# Designing a minibinder for a flavin reductase family protein

Target, a flavin reductase family protein: MKKKDEVSAFSYLDETIQRLSEPGLLLVSGNMKRANVMTIGWGLLGIFWSKPFFVVAVRPSRYTHKFIEKTRDFTVNVPGRGMEETVAYCGTVSGRDRDKFEERGLTMLPSRRVSSPIIEECIINYECRVAYKTIVNIEELSSSILSLCYPYGDYHTLYFGEILTVHADEKLK

Starting binder: MKTLEEQVVEALLAAKPGGQIEVHFTDKDGKPAVAPFLANEYDADAVVDRLEELASGDEFEFRV

Every structure and binding outcome here is a computed prediction, not a measurement.

## The central loop and its flanking helices

Q: What do the binder edits Y42→A, A46→K and R50→Q do to the interaction with the target?

A: They are predicted to loosen it, so the starting binder remains the working design. In the binder's central loop, Y42 hydrogen-bonds to target R59 and lies against R59 and Y152, contacts that alanine loses. In its second helix, K46 meets target S61, while Q50 stays against target Y152 but gives up arginine's hydrogen bond. The missing ring is a plausible cause, though it is not isolated.

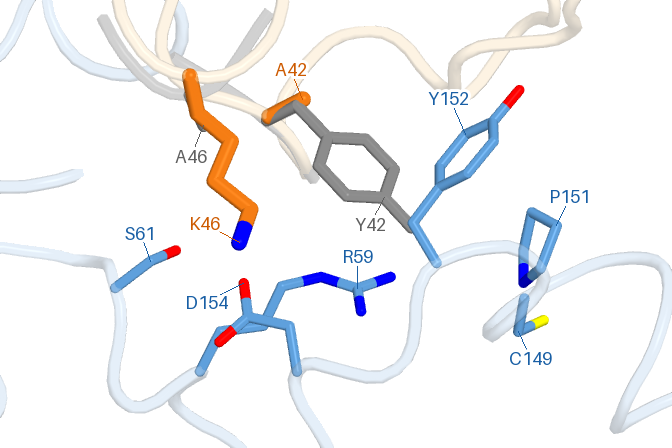
Binder edits Y42→A and A46→K near target R59, S61 and Y152, with old side chains gray, new ones orange and target residues blue. The close-ups each come from a single predicted structure, whose polar contacts are dashed; the description keeps to bonds found in a majority of the models.

Q: Is my colleague right that the L12→F, A39→K, R50→Q mutant binds more poorly than the working design?

A: No, it is predicted to bind more strongly, and it becomes the working design. F12, in the first helix, rests on target T92 as leucine did, and loop residue K39 only grazes target A88. Q50 again loses the hydrogen bond. Elsewhere, binder E41 gains a backbone hydrogen bond to target R62, and binder D43 meets target S94. No single edit can be credited.

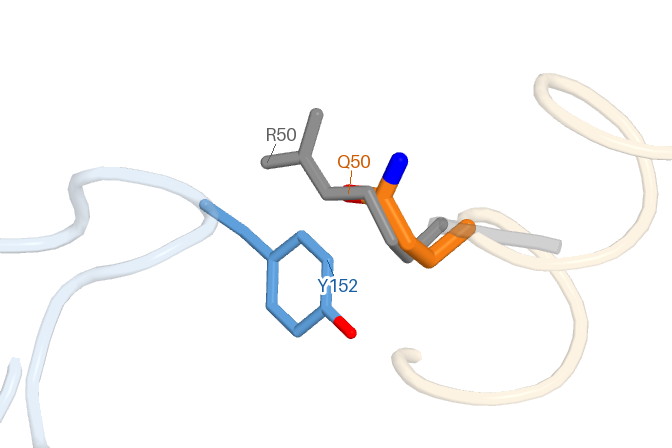
Binder edit R50→Q beside target Y152.

Q: How would you characterise the impact of E41→G on the bound state?

A: The modelled bound state is destabilised. From the central loop, binder E41 lies against target W42 and R59, forms a salt bridge with R59 and hydrogen-bonds to H156. Glycine keeps only a backbone hydrogen bond to R59, which suggests that the side chain matters.

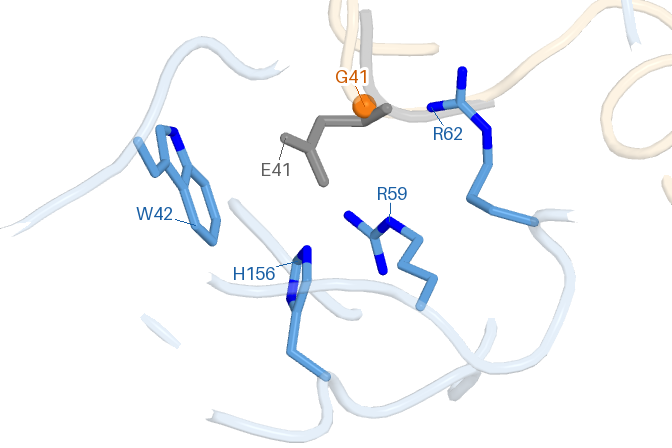
Binder edit E41→G among target W42, R59, R62 and H156.

Q: Is binding diminished in the E41→D mutant?

A: Yes, predicted binding is greatly diminished. Aspartate keeps the salt bridge to target R59 and the hydrogen bond to H156, but loses the backbone bond to R59. Binder P36 and F37 also give way to V34 and A35 at target Y152. The shorter side chain may pull the binder out of position to reach the same partners.

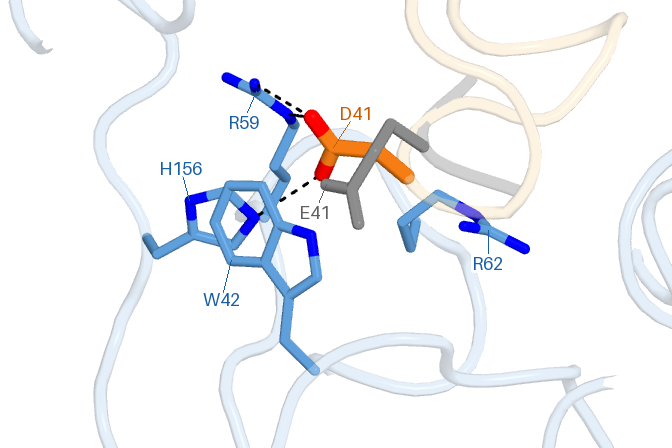
Binder edit E41→D among target W42, R59, R62 and H156.

Q: Should I expect L13→H, E41→L and D45→N to leave binding intact, or change it?

A: Expect a large change for the worse. The mutant has no reliable modelled placement, so its contacts are unknown. In the working design, L13 touches target A88, while E41 and D45 form salt bridges with target R59 and R96. Removing both negative charges probably contributes.

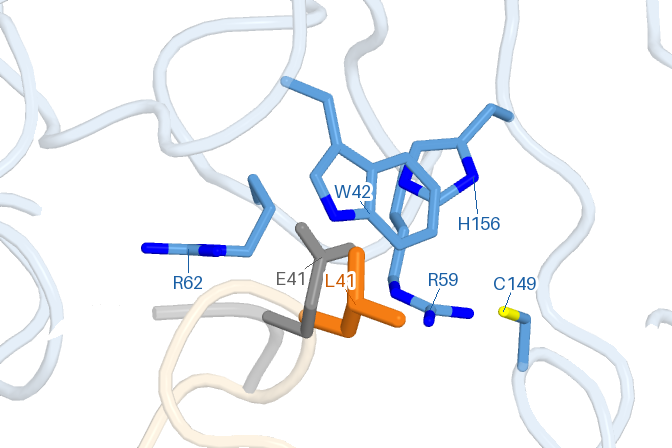
Binder edit E41→L, overlaid on the working design's pose, near target W42, R59 and H156.

## The second strand and the loop that follows

Q: What do L38→M, N40→R and D43→E do to the interaction?

A: They loosen it in the prediction. Binder M38 keeps leucine's contact with target C149, R40 trades contact with target T39 for hydrogen bonds to the backbone of S21 and P23, and E43 adds one to target Y63. However, binder P17 and Y42 lose their contacts with target P23 and Y152. The new bonds may come at the expense of the surrounding fit.

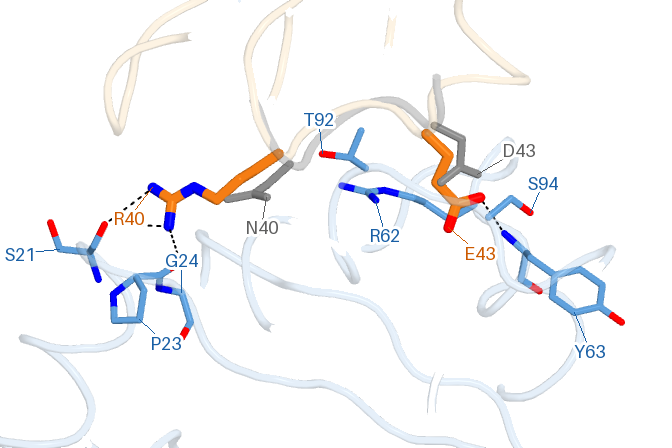
Binder edits D43→E and N40→R near target S21, P23, R62 and Y63.

Q: Is it true, as my colleague thinks, that the L38→Q, E41→F, A44→V mutant binds more poorly?

A: Yes, it is predicted to bind far more poorly, and its position on the target is uncertain. The edits affect binder L38, which touches target C149, the charged E41, and A44, whose backbone hydrogen-bonds to that of target T92. Any of them could contribute.

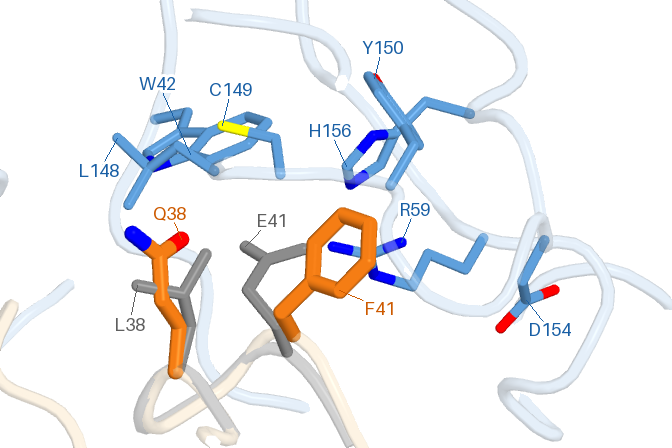
Binder edits E41→F and L38→Q, overlaid on the working design's pose, near target W42, R59 and C149.

Q: How do N40→L, E41→W and Q50→F affect the bound state?

A: The computed bound state is strongly destabilised. Binder L40 finds target A88 and G91, W41 lies against target W42, L148 and C149, and F50 stays on target Y152. This nonpolar contact apparently cannot replace glutamate's salt bridge and its hydrogen bond to target H156, although the three edits cannot be separated.

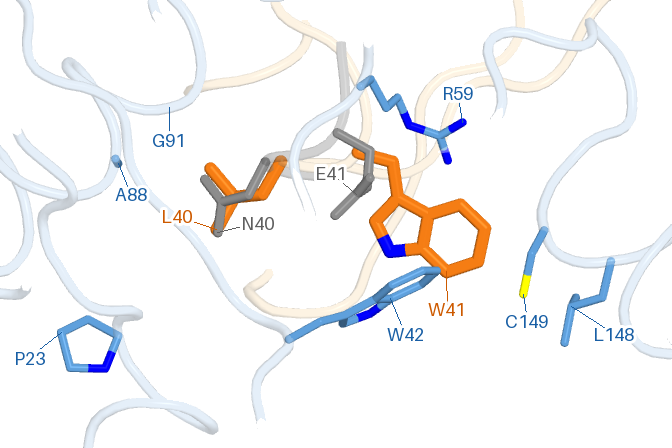
Binder edits E41→W and N40→L near target W42, R59, A88 and C149.

Q: Is binding diminished by P36→E, F37→I and Q50→R?

A: Yes, predicted binding falls sharply. In the second strand, binder P36 makes a backbone hydrogen bond to target Y152, while F37 and the helix residue Q50 rest against that tyrosine. Afterwards E36 and R50 merely brush it, and I37 has no lasting contact. Binder E41 is unchanged, so the grip on this tyrosine seems to matter in its own right.

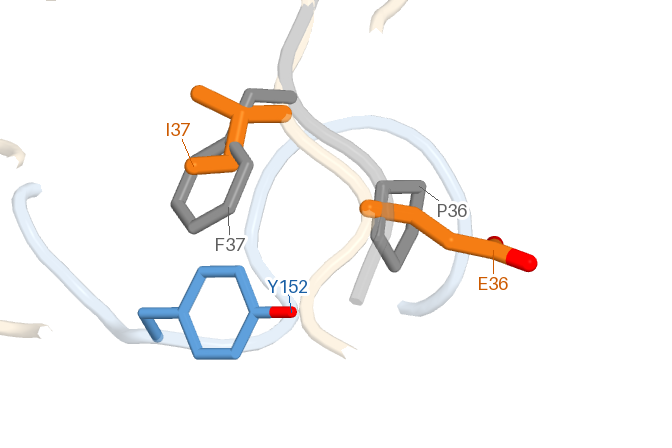
Binder edits P36→E and F37→I beside target Y152.

Q: Should I expect Q20→E, L38→V and E41→L to change binding?

A: Yes, expect it to be much worse. No dependable pose emerges to explain why. Binder Q20, in the first strand, only skims target L148 in the working design, so shortening L38 and removing the charge of E41 are likelier causes.

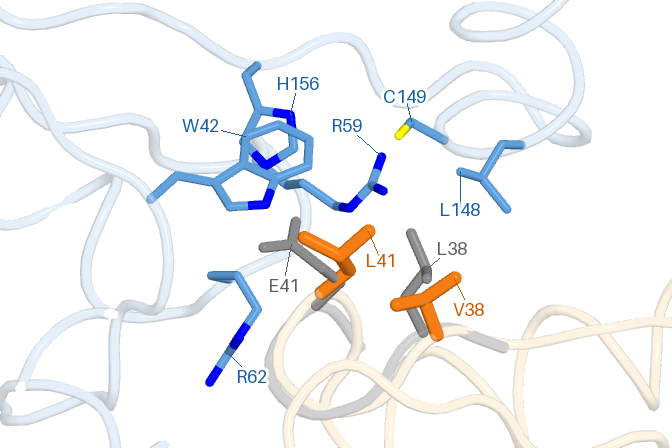
Binder edits E41→L and L38→V near target W42, R59, C149 and H156.

Q: What happens to the interaction with N40→G, E41→I and D43→N?

A: It is predicted to loosen greatly, and the mutant cannot be placed with confidence. The loop loses the acidic side chains that pair with target R59 and R62, and glycine may also make it floppier.

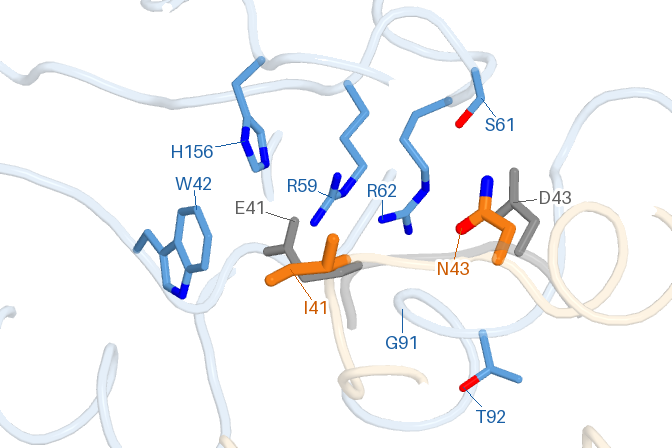
Binder edits E41→I and D43→N, overlaid on the working design's pose, near target W42, R59 and R62.

Q: My colleague thinks that A35→T, F37→V and E41→D weaken binding. Do you agree?

A: Yes, the predicted loss is large. Binder T35 settles against target Y152, but V37 loses the contact that phenylalanine made there, and P36 loses its hydrogen bond. D41 keeps the salt bridge to target R59. Aspartate alone disturbed the strand similarly, so the other edits need not be responsible.

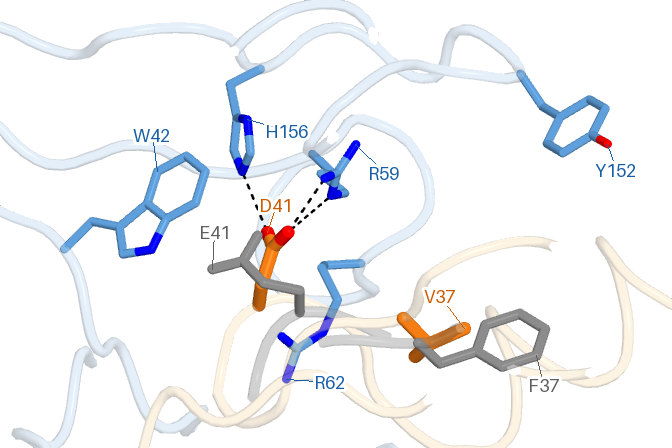
Binder edits E41→D and F37→V near target W42, R59, H156 and Y152.

Q: How would you characterise the impact of F12→I, A35→L and E41→D?

A: The modelled bound state is destabilised. Binder I12 stays on target T92, L35 gains firmer contact with target Y152, and D41 keeps its salt bridge. As in the other aspartate mutants, binder P36 and F37 let go of that tyrosine. The loss is smaller than with E41→D alone, so the accompanying edits may partly compensate.

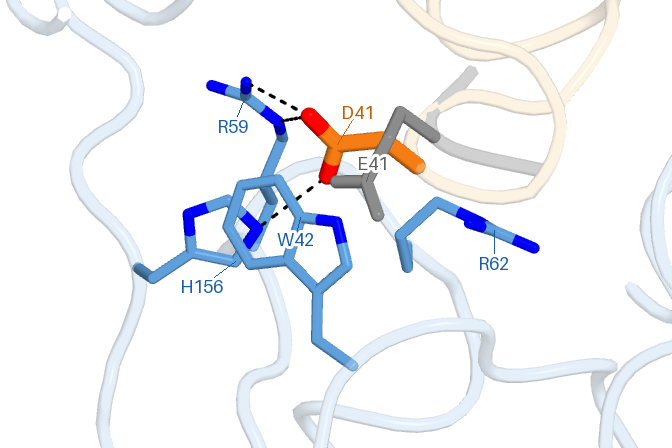
Binder edit E41→D with target W42, R59, R62 and H156.

## The helices and the loop after the first helix

Q: Is binding diminished in the G18→Q mutant?

A: No, predicted binding is enhanced, and this becomes the working design. Binder G18 has no lasting target contact, whereas glutamine reaches target S21 and hydrogen-bonds to the backbone of target G41. The edit is made alone, so the gain belongs to it, probably because its amide can pair with exposed backbone groups.

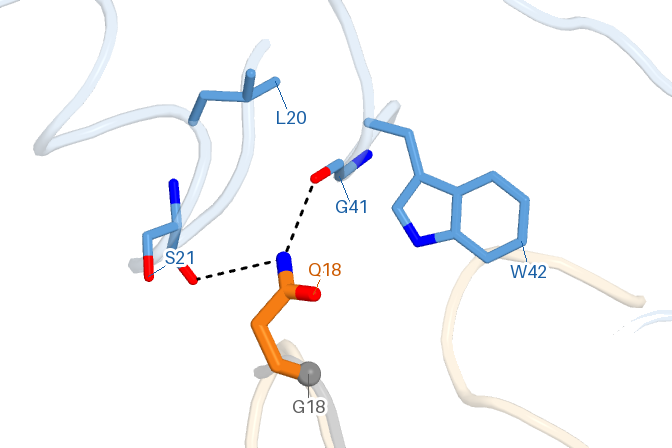
Binder edit G18→Q near target L20, S21, G41 and W42.

Q: Should I expect E5→R, F12→L and E52→R to leave binding intact, or change it?

A: Expect a change for the better, and all three edits pass into the working design. The restored L12 rests on target T92, and binder L13 regains its contact there. Neither replaced glutamate made steady contact, nor does R52, while R5 sits near the like charge of target R98. These contacts do not clearly explain the gain.

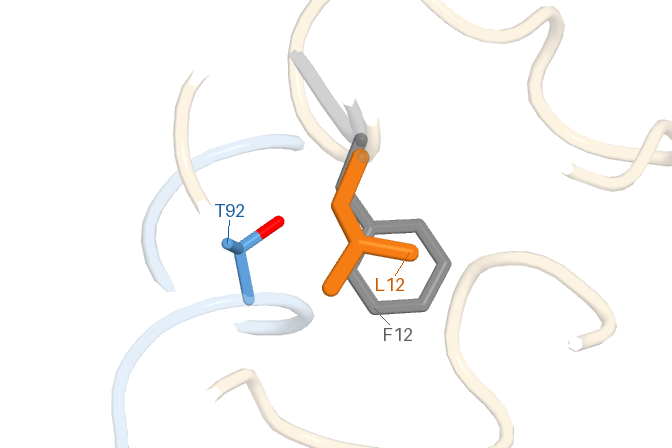
Binder edit F12→L beside target T92.

## Binder position 41 and its surroundings

Q: What do A35→D, E41→Q and L54→F do to the interaction?

A: They are predicted to loosen it greatly. Binder Q41 keeps contact with target W42 and the hydrogen bond to H156, but cannot form the salt bridge with R59. Binder D35 meets target Y152, while F54 loses leucine's faint contact there. Glutamine is nearly glutamate's size, which points to the lost charge without isolating it.

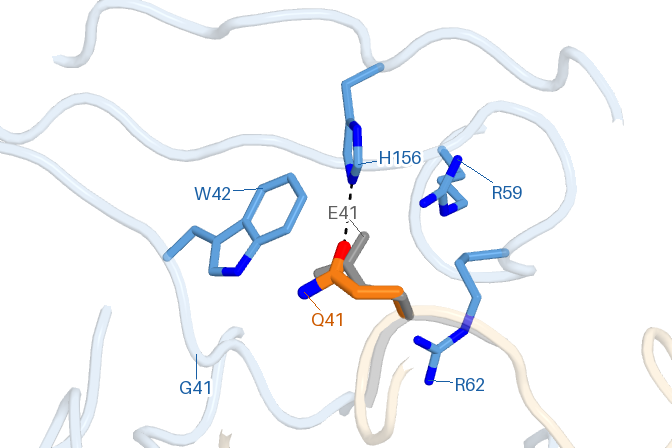
Binder edit E41→Q among target W42, R59, R62 and H156.

Q: Is my colleague right that the E41→V mutant binds more poorly than the working design?

A: Yes, its computed binding is far poorer. Valine still touches target W42 and R59 and keeps the backbone bond to R59, but loses the salt bridge and the hydrogen bond to H156. Nonpolar contact alone seems insufficient here.

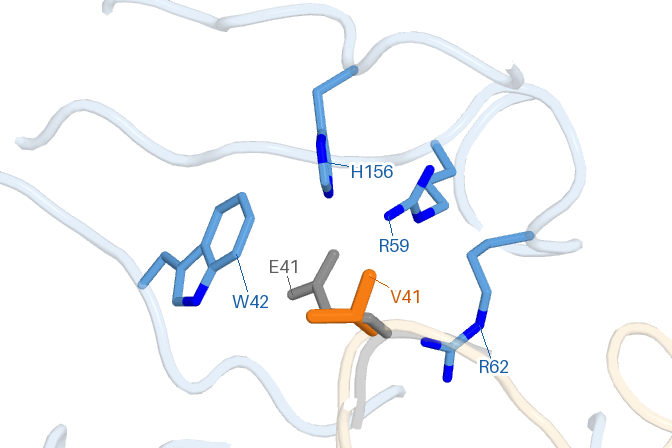
Binder edit E41→V among target W42, R59, R62 and H156.

## The whole interface

The best design carries E5→R, G18→Q, A39→K, R50→Q and E52→R. It has a confidently modelled interface and is predicted to bind far better than the starting binder.

Final binder: MKTLREQVVEALLAAKPQGQIEVHFTDKDGKPAVAPFLKNEYDADAVVDQLRELASGDEFEFRV

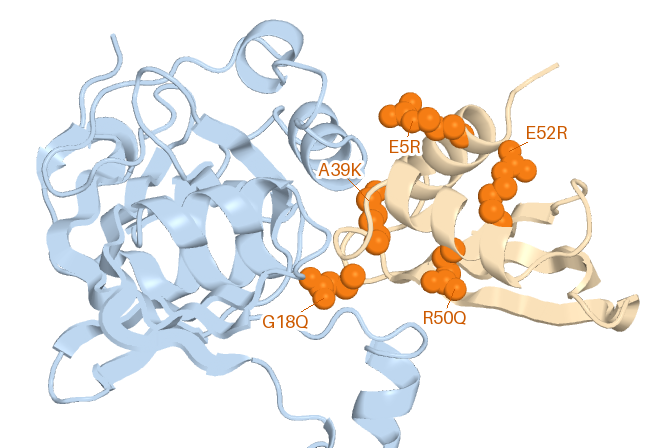
The final complex, with the target pale blue, the binder pale orange and side chains that differ from the start as orange spheres.

Above all, the predictions favor glutamate at binder position 41, which appears to have both the charge and the reach for target W42, R59 and H156. Every mutant replacing it fares worse, including those with aspartate. Around it, the favored binder keeps N40 bonded through its backbone to target R62, Y42 against target R59 and Y152, D43 on target S94, and D45 paired with target R96.

They also favor enclosing target Y152 with the P36 backbone, an aromatic F37 and Q50. Nonpolar L38 covers target W42 and C149, while V9, L12 and L13 gather around target T92, whose backbone bonds to binder A44. At position 18, glutamine is preferred over glycine and offers hydrogen bonds to the target backbone.

The predictions argue against shortening or neutralising binder E41, stripping the rings from F37 and Y42, or trading the central loop's polar contacts for hydrophobic bulk.